Engineer: A phenylalanine sits on a strand of this site, beside a methionine and an alanine-rich helix. The target is an antibiotic biosynthesis monooxygenase from Gemmatimonas sp., and the binder is a nanobody.

Target: MSQSATTTPTTTPCLEIAVSDVHTSALDEFPAQQVAVHDALRAVPGFIASERLQGLSTPTLFADYITWASRESAEAAAAQMAVMPVAAGFMASIRTMRTFAHLPVQPSTSGEGGL

Starting binder: QVQLVESGGGLVQAGGSLRLSCAASGNGYGYLAFGWYRQTPGSQRELVATIRPRATEGAGNTNYVDSVKGRFTISGDNAKNTVYLQMSSLKPEDTAVYYCNLFAETEQTSDMEFYWGQGTQVTVSS

Co-folded model of the target and the binder:
């Protein structure tokens, strides 16, 4: 839903950014595991879009950029992902997670939030 | 910065029981999910059980792989930053290295953190 009246509940989109180092032994399987997780996330309330990324010079580096309808939906999805059976291989393939953040998108005109 | 230390593994006869423990060395977690995974040589690490506590201590979501349902119980002690896996009715196919996993938000940085323990061997003899 694009524009609504000012009384609409907060629906500021939230970007989820995860940057991970994947076990070298899992490199062959991880892209498919990542696709499977992203496909499952499409059915989670609040999902808008996702991007899968891999390092150009560092083949074990991967990223998940996921756009959620709100911070609340992003947080709920992260908690759900932690226990989803489809995510088990994905989680097992990750050696370390460099960054995981939820970043609300700043509105261009109505988002005098700053804070 | 966080270290996870698994303990409680060992050799046990089929039908026996073991209790694994995983202690996290950090503190100040706002969000916390633990998992137990296991791995045999030549195979990928597979999920065994997960626990996600609710906002209040003692209530949480758990999940188990089908092959361990009714035999294994995951539980946590948030005051000690420790998770347990009670393993009962053990079978030879449960033989593996068991790894603890932590996915957590630290209150100090608000970063999410993801850690593996070093593993503890469980061997079930027939």
């Amino acid at each position: 839903m694009s524009q609504s009246a000012t009384t609409t509940p907060t629906t500021t989109p939230c970007l989820e950014i995860a940057v991970s180092d994947v076990h070298t032994s899992a490199l062959d399987e991880f892209p498919a595991q990542q696709v499977a997780v992203h496909d499952a996330l499409r059915a989670v309330p609040g999902f808008i879009a996702s991007e899968r990324l891999q390092g150009l010079s560092t083949p074990t580096l991967f990223a998940d950029y996921i756009t959620w309808a709100s911070r609340e939906s992003a947080e709920a999805a992260a908690a759900q992902m932690a226990v989803m059976p489809v995510a088990a291989g994905f989680m097992a393939s990750i050696r370390t997670m460099r960054t995981f953040a939820h970043l609300p998108v700043q509105p261009s005109t109505s988002g005098e939030g700053g804070l | 910065q966080v270290q996870l230390v698994e303990s409680g593994g060992g050799l046990v006869q089929a039908g026996g029981s073991l209790r694994l423990s995983c202690a996290a060395s950090g503190n100040g977690y706002g969000y916390l999910a633990f998992g137990w995974y296991r791995q045999t040589p030549g195979s990928q690490r597979e999920l065994v059980a997960t626990i996600r506590p609710r906002a209040t201590e003692g209530a949480g979501n758990t999940n188990y792989v089908d092959s361990v349902k009714g035999r294994f119980t995951i539980s946590g002690d948030n005051a000690k930053n420790t998770v347990y896996l009670q393993m009962s009715s053990l079978k030879p196919e449960d033989t593996a290295v068991y790894y603890c996993n932590l996915f957590a938000e630290t209150e100090q940085t608000s970063d999410m953190e993801f850690y593996w323990g070093q593993g503890t061997q469980v061997t079930v003899s027939s």

How do they meet?

Analyst: All structures and outcomes here are computed, with no affinity measurements behind them. Numbering is sequential along each chain, not an antibody scheme. The target's Phe100 touches Phe103 and Met112 of the binder's CDR3, while binder Phe114 lies against target Met91, Ile94 and Met97. Framework Tyr37, Leu47 and Trp116 cover the target's Ala88 and Ala92.

Engineer: What do the CDR3 substitutions F103I, D111G and F114M do?

Analyst: Computed binding goes down. The mutant has no reliable placement, so its contacts are unknown. Removing both aromatic rings may leave the target's hydrophobic patch poorly covered.

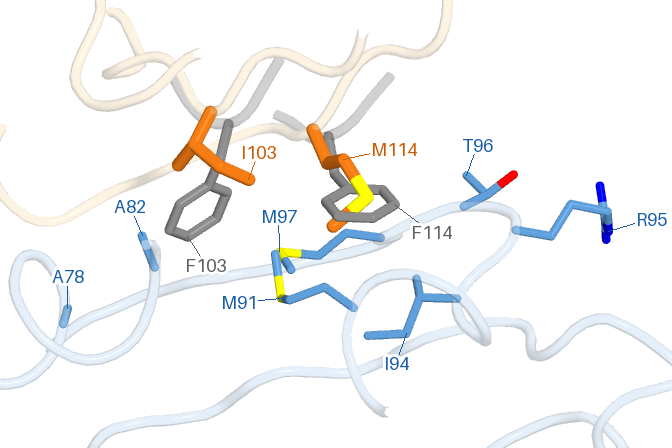
F114M and F103I near target Met91, Ile94 and Met97, with old side chains gray, new ones orange and target residues blue. Each close-up shows one of several predicted models, with close polar atoms joined by dashes; the text follows the consensus of the predictions, so the two can differ.

Engineer: And Y31P in CDR1, with F103L and D111E?

Analyst: Computed binding holds about level. Leu103 keeps target Phe100 but loses Ala82 and Met97, while the binder's Met112 gains a backbone hydrogen bond to Phe100, perhaps compensating. Glu111 only grazes the target, and position 31 stays clear.

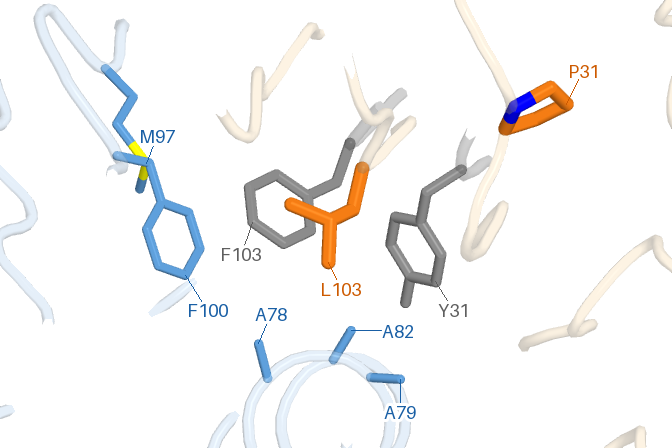
F103L and Y31P, with target Ala82, Met97 and Phe100.

Engineer: What about Y31K, F114Y and, in CDR2, T50S?

Analyst: Down goes computed binding, with no dependable pose. Tyr114 could bring a hydroxyl among the target's nonpolar side chains, though the other substitutions may also contribute.

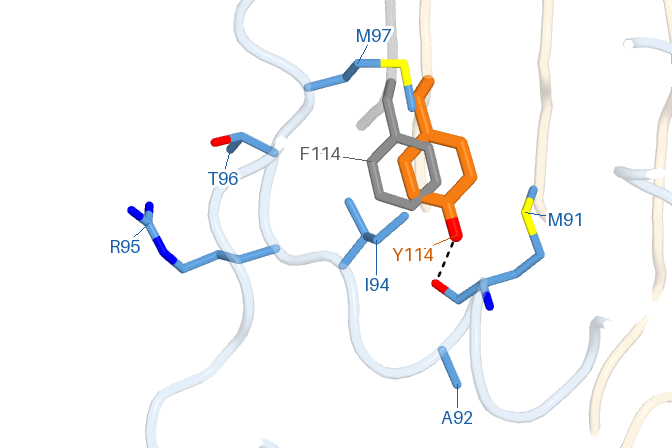
F114Y beside target Met91, Ile94 and Met97.

Engineer: Y31F, T50L and F114I?

Analyst: Computed binding goes down sharply, and the placement is uncertain. Branched Ile114 might fit poorly, or Leu50 might crowd target Ala82 and Val83, which Thr50 only brushes.

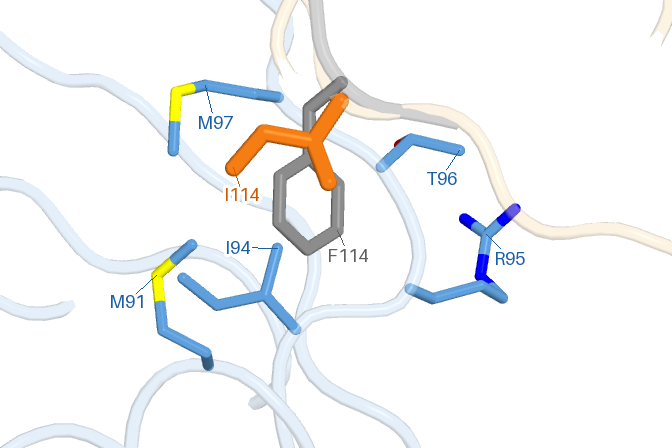
F114I overlaid on the baseline pose, near target Met91, Ile94 and Met97.

Engineer: How about L32W, T56S, E105R and M112G?

Analyst: Computed binding goes up greatly, making this the baseline. Where CDR1's Leu32 had no steady contact, Trp32 spans target Ala78, Ala79, Phe100 and His102 and hydrogen-bonds to the Glu75 backbone. Arg105 forms a salt bridge with Glu75 that glutamate could not, despite lying near the target's positive Arg71. Gly112 trades methionine's packing for a backbone hydrogen bond with Phe100, and Ser56 stays clear. The broad indole and the charge reversal are plausible contributors, but neither is isolated.

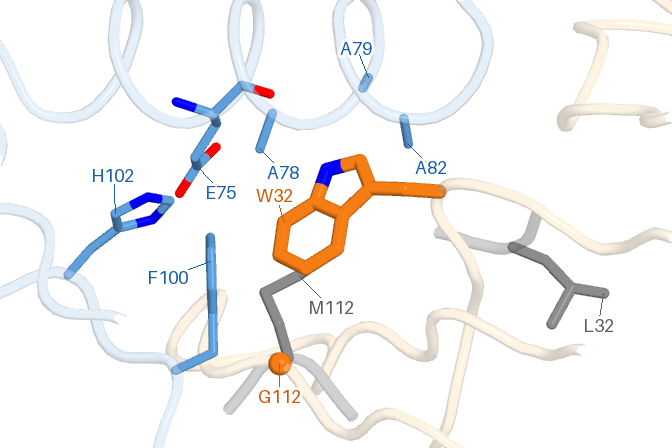
L32W and M112G, with the old binder overlaid on the new pose, near target Glu75, Ala78, Phe100 and His102.

Engineer: Y31I, R52K and D111N?

Analyst: This mutant becomes the baseline, as computed binding goes up. In CDR2, Lys52 touches target Ala79 as well as Val83, which arginine already reached. Asn111 sheds a negative charge while staying against target Ala101, and Ile31 has no steady contact. The binder's Phe103 also reaches target Ala78, so a better overall fit may be responsible.

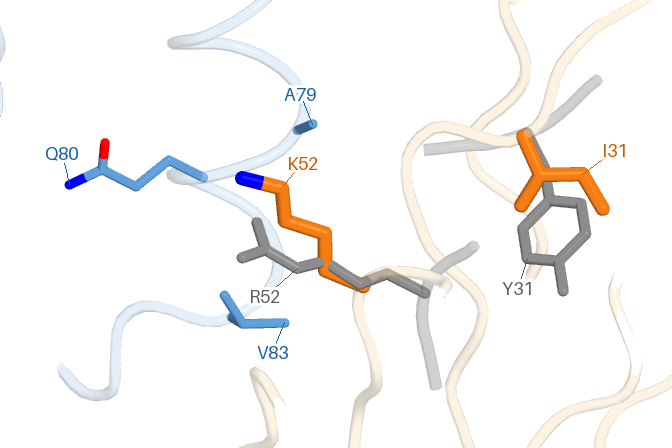
R52K and Y31I, with target Ala79, Gln80 and Val83.

Engineer: What happens with I51Y, K52R and F114I?

Analyst: Computed binding goes down a long way. Arg52 and Ile114 keep their predecessors' partners, while Tyr51 loses a faint touch on target Val83. Binder Trp32 also loses packing with target Glu75, but the contacts don't explain so large a fall.

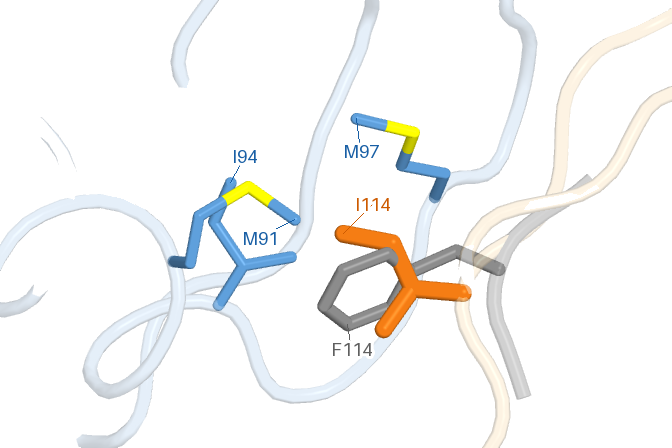
F114I among target Met91, Ile94 and Met97.

Engineer: W32L, T50I, N101G and G112S?

Analyst: Computed binding goes down steeply, leaving no trustworthy pose. Leucine probably cannot match Trp32's coverage, and Ile50 lacks the hydroxyl available for Thr50's hydrogen bond to the target's Ala82 backbone. Ser112 adds a side chain where the backbones meet; the binder's Asn101 had only marginal contact.

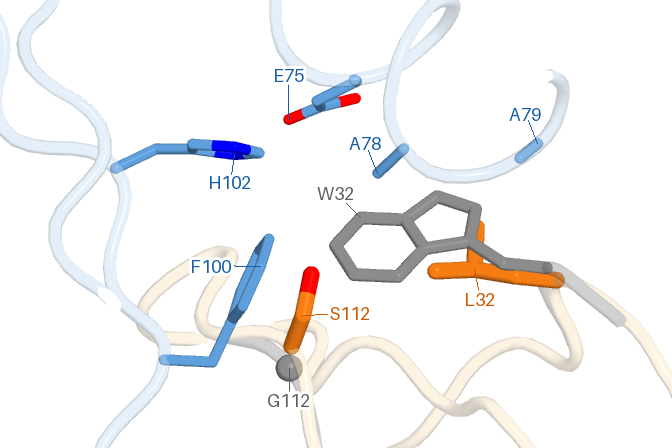
W32L and G112S overlaid on the baseline pose, near target Ala78, Phe100 and His102.

Engineer: I51F, N111Y and G112V?

Analyst: Computed binding goes far down, and the binder finds no convincing position. Larger side chains at 111 and 112 may obstruct the close approach to target Phe100 and Ala101, though Phe51 could share the blame.

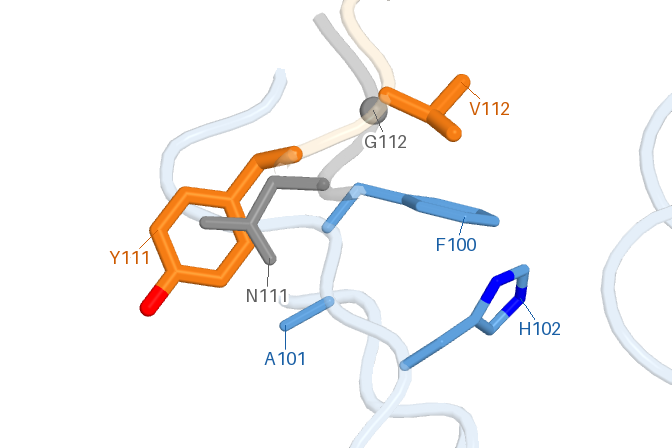
N111Y and G112V beside target Phe100, Ala101 and His102.

Engineer: What of F103W with F114M?

Analyst: Up goes computed binding, and both substitutions enter the baseline. Phe103 touched target Ala78 and Phe100; Trp103 reaches Met91, Met97 and Phe100 and hydrogen-bonds to the Ala78 backbone. Met114 keeps Ile94 and Met97 but gives up Met91. The indole offers more surface and a hydrogen-bond donor, and flexible methionine may make room for it.

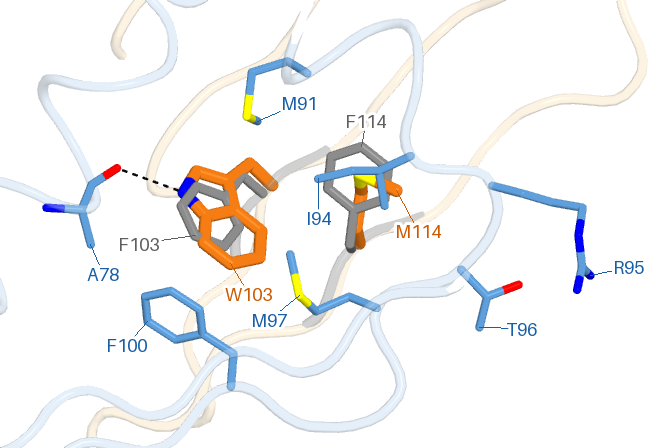
F103W and F114M among target Ala78, Met91, Met97 and Phe100.

Engineer: A55G, W103L and Q108S?

Analyst: Computed binding goes down heavily. Leu103 loses tryptophan's hydrogen bond and packing, merely skimming target Ala78, Met81 and Ala82. Positions 55 and 108 have no steady contact either way, which points toward the missing indole.

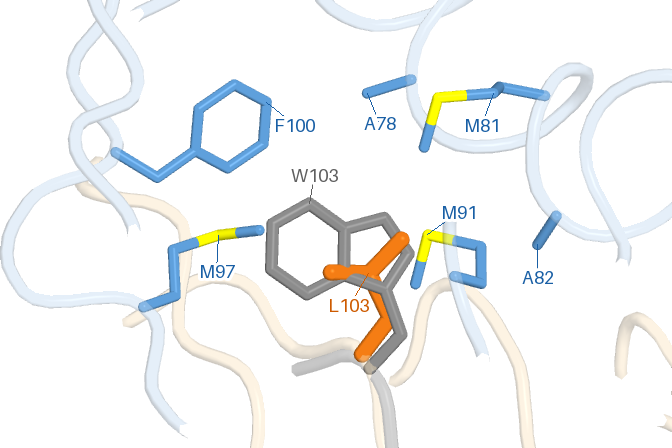
W103L near target Ala78, Met81, Ala82 and Phe100.

Engineer: And K52A, W103L and N111D?

Analyst: For this mutant, computed binding goes down. Leu103 again makes only glancing contact. Ala52 is too short to keep lysine's hydrogen bond to target Gln80 or its hold on Val83, while Asp111 still touches Ala101.

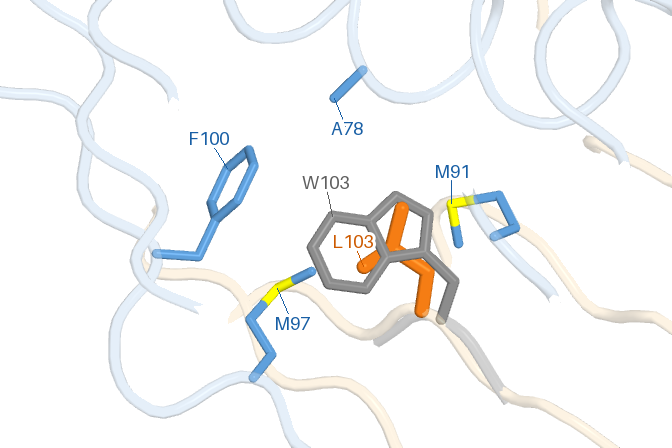
W103L near target Ala78, Met91, Met97 and Phe100.

Engineer: R105F and G112R?

Analyst: Computed binding goes down markedly, with no credible pose. Phe105 removes a positive charge near target Glu75, although that salt bridge is absent from this baseline. Arg112 may crowd the backbone pairing with target Phe100.

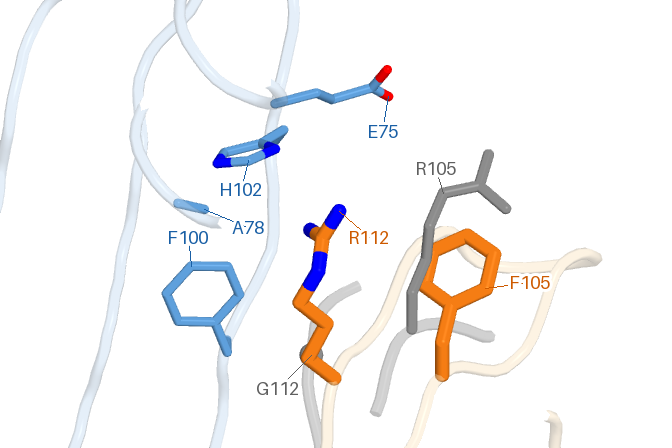
G112R and R105F near target Glu75, Phe100 and His102.

Engineer: T50V, S110I, N111L and G112R?

Analyst: By a wide margin, computed binding goes down, and the pose is unresolved. Val50 and Ile110 remove hydroxyls from positions that hydrogen-bonded to target Ala82, Glu75 and His102. Added bulk across binder positions 110 to 112 is another possible cause.

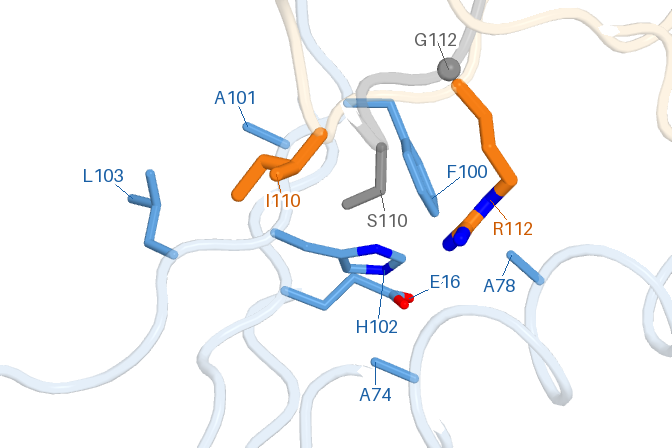
G112R and S110I overlaid on the baseline pose, near target Phe100, Ala101 and His102.

Engineer: K52I, W103F and N111D?

Analyst: Computed binding goes down substantially. Phe103 keeps only target Phe100, losing both methionines and the Ala78 hydrogen bond. Ile52 still touches Val83 but cannot bond to Gln80, and binder Thr50 loses its bond to Ala82. Nonpolar contact alone seems an inadequate replacement.

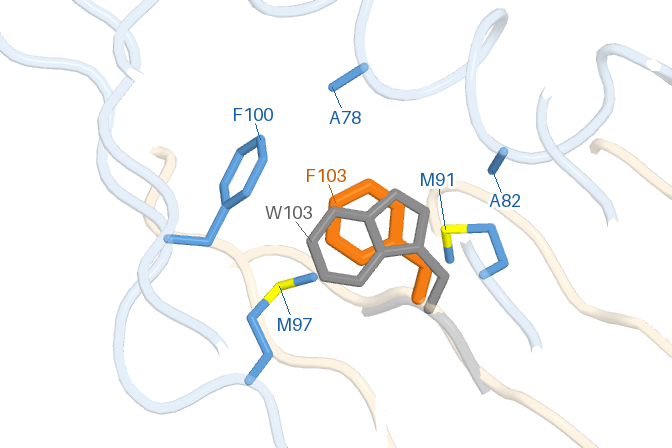
W103F near target Ala78, Met91, Met97 and Phe100.

Engineer: S110I, N111S and G112Y?

Analyst: Computed binding goes a long way down, without a settled pose. Ile110 cannot make serine's side-chain hydrogen bonds, and Tyr112 may be too large beside target Phe100. Their effects cannot be separated from Ser111's.

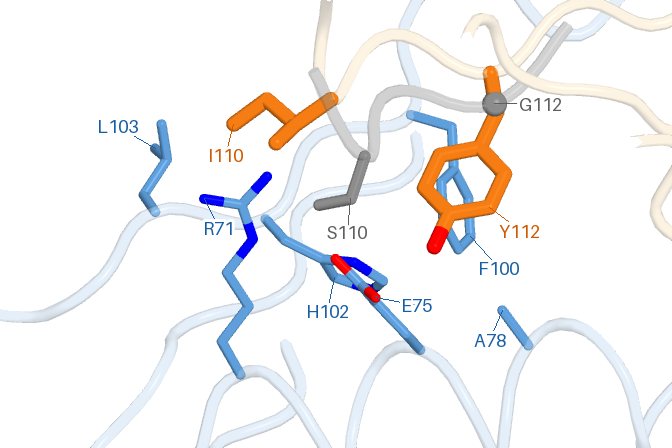
S110I and G112Y overlaid on the baseline pose, near target Glu75, Phe100 and His102.

Engineer: G30K, W103L and S110G?

Analyst: Here computed binding goes down. Leu103 just brushes target Ala78 and Phe100, Gly110 loses serine's bonds to Glu75 and His102, and Lys30 stays clear. Binder Trp32 regains packing with Glu75 and His102, apparently too little to compensate.

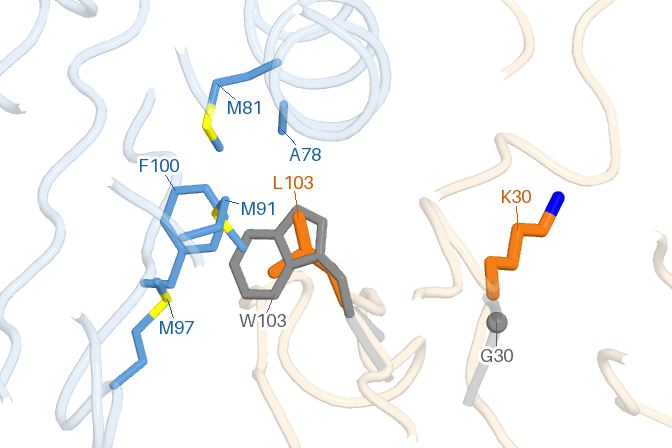
W103L and G30K, with target Ala78, Met91, Met97 and Phe100.

Engineer: F34M, P53G and S110G?

Analyst: Computed binding goes up, so these carry forward. None of the new residues steadily touches the target, and Ser110's hydrogen bonds disappear, so those bonds seem dispensable. Binder Arg105 now lies against target Glu75. The loops may settle differently, but contacts alone don't explain the gain.

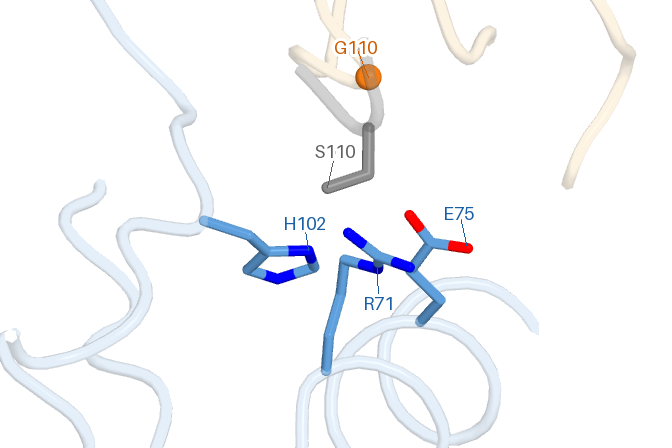
S110G near target Arg71, Glu75 and His102.

Engineer: Which design comes out best overall?

Analyst: That last mutant, with a confidently modelled interface and computed binding far above the start: QVQLVESGGGLVQAGGSLRLSCAASGNGYGIWAMGWYRQTPGSQRELVATIKGRASEGAGNTNYVDSVKGRFTISGDNAKNTVYLQMSSLKPEDTAVYYCNLWARTEQTGNGEMYWGQGTQVTVSS

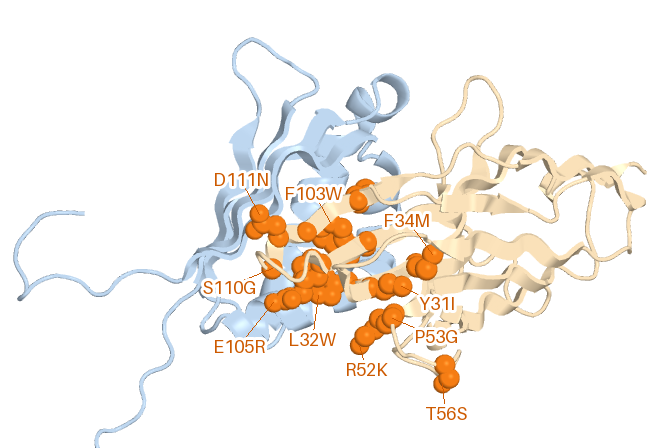
The whole final complex, with the target pale blue, the binder pale orange and side chains that differ from the start as orange spheres.

Engineer: So what does this target want from a binder?

Analyst: The predictions favor tryptophans at binder positions 32 and 103, covering the target's Phe100 and the neighboring helix. The best-supported is Trp103, which also reaches Met91 and Met97 and bonds to the Ala78 backbone. Flexible, nonpolar Met114 suits the patch alongside it.

At the edges, they favor binder Arg105 pairing with target Glu75, Lys52 reaching Gln80 and Val83, and Thr50 bonding to the Ala82 backbone. Gly112 pairs its backbone with target Phe100, beside neutral Asn111, while framework Tyr37, Leu47 and Trp116 keep covering Ala88 and Ala92.

They disfavor shrinking either tryptophan, placing isoleucine at 114 or 110, and giving Gly112 a side chain. Because every mutant combines substitutions, these preferences remain inferences.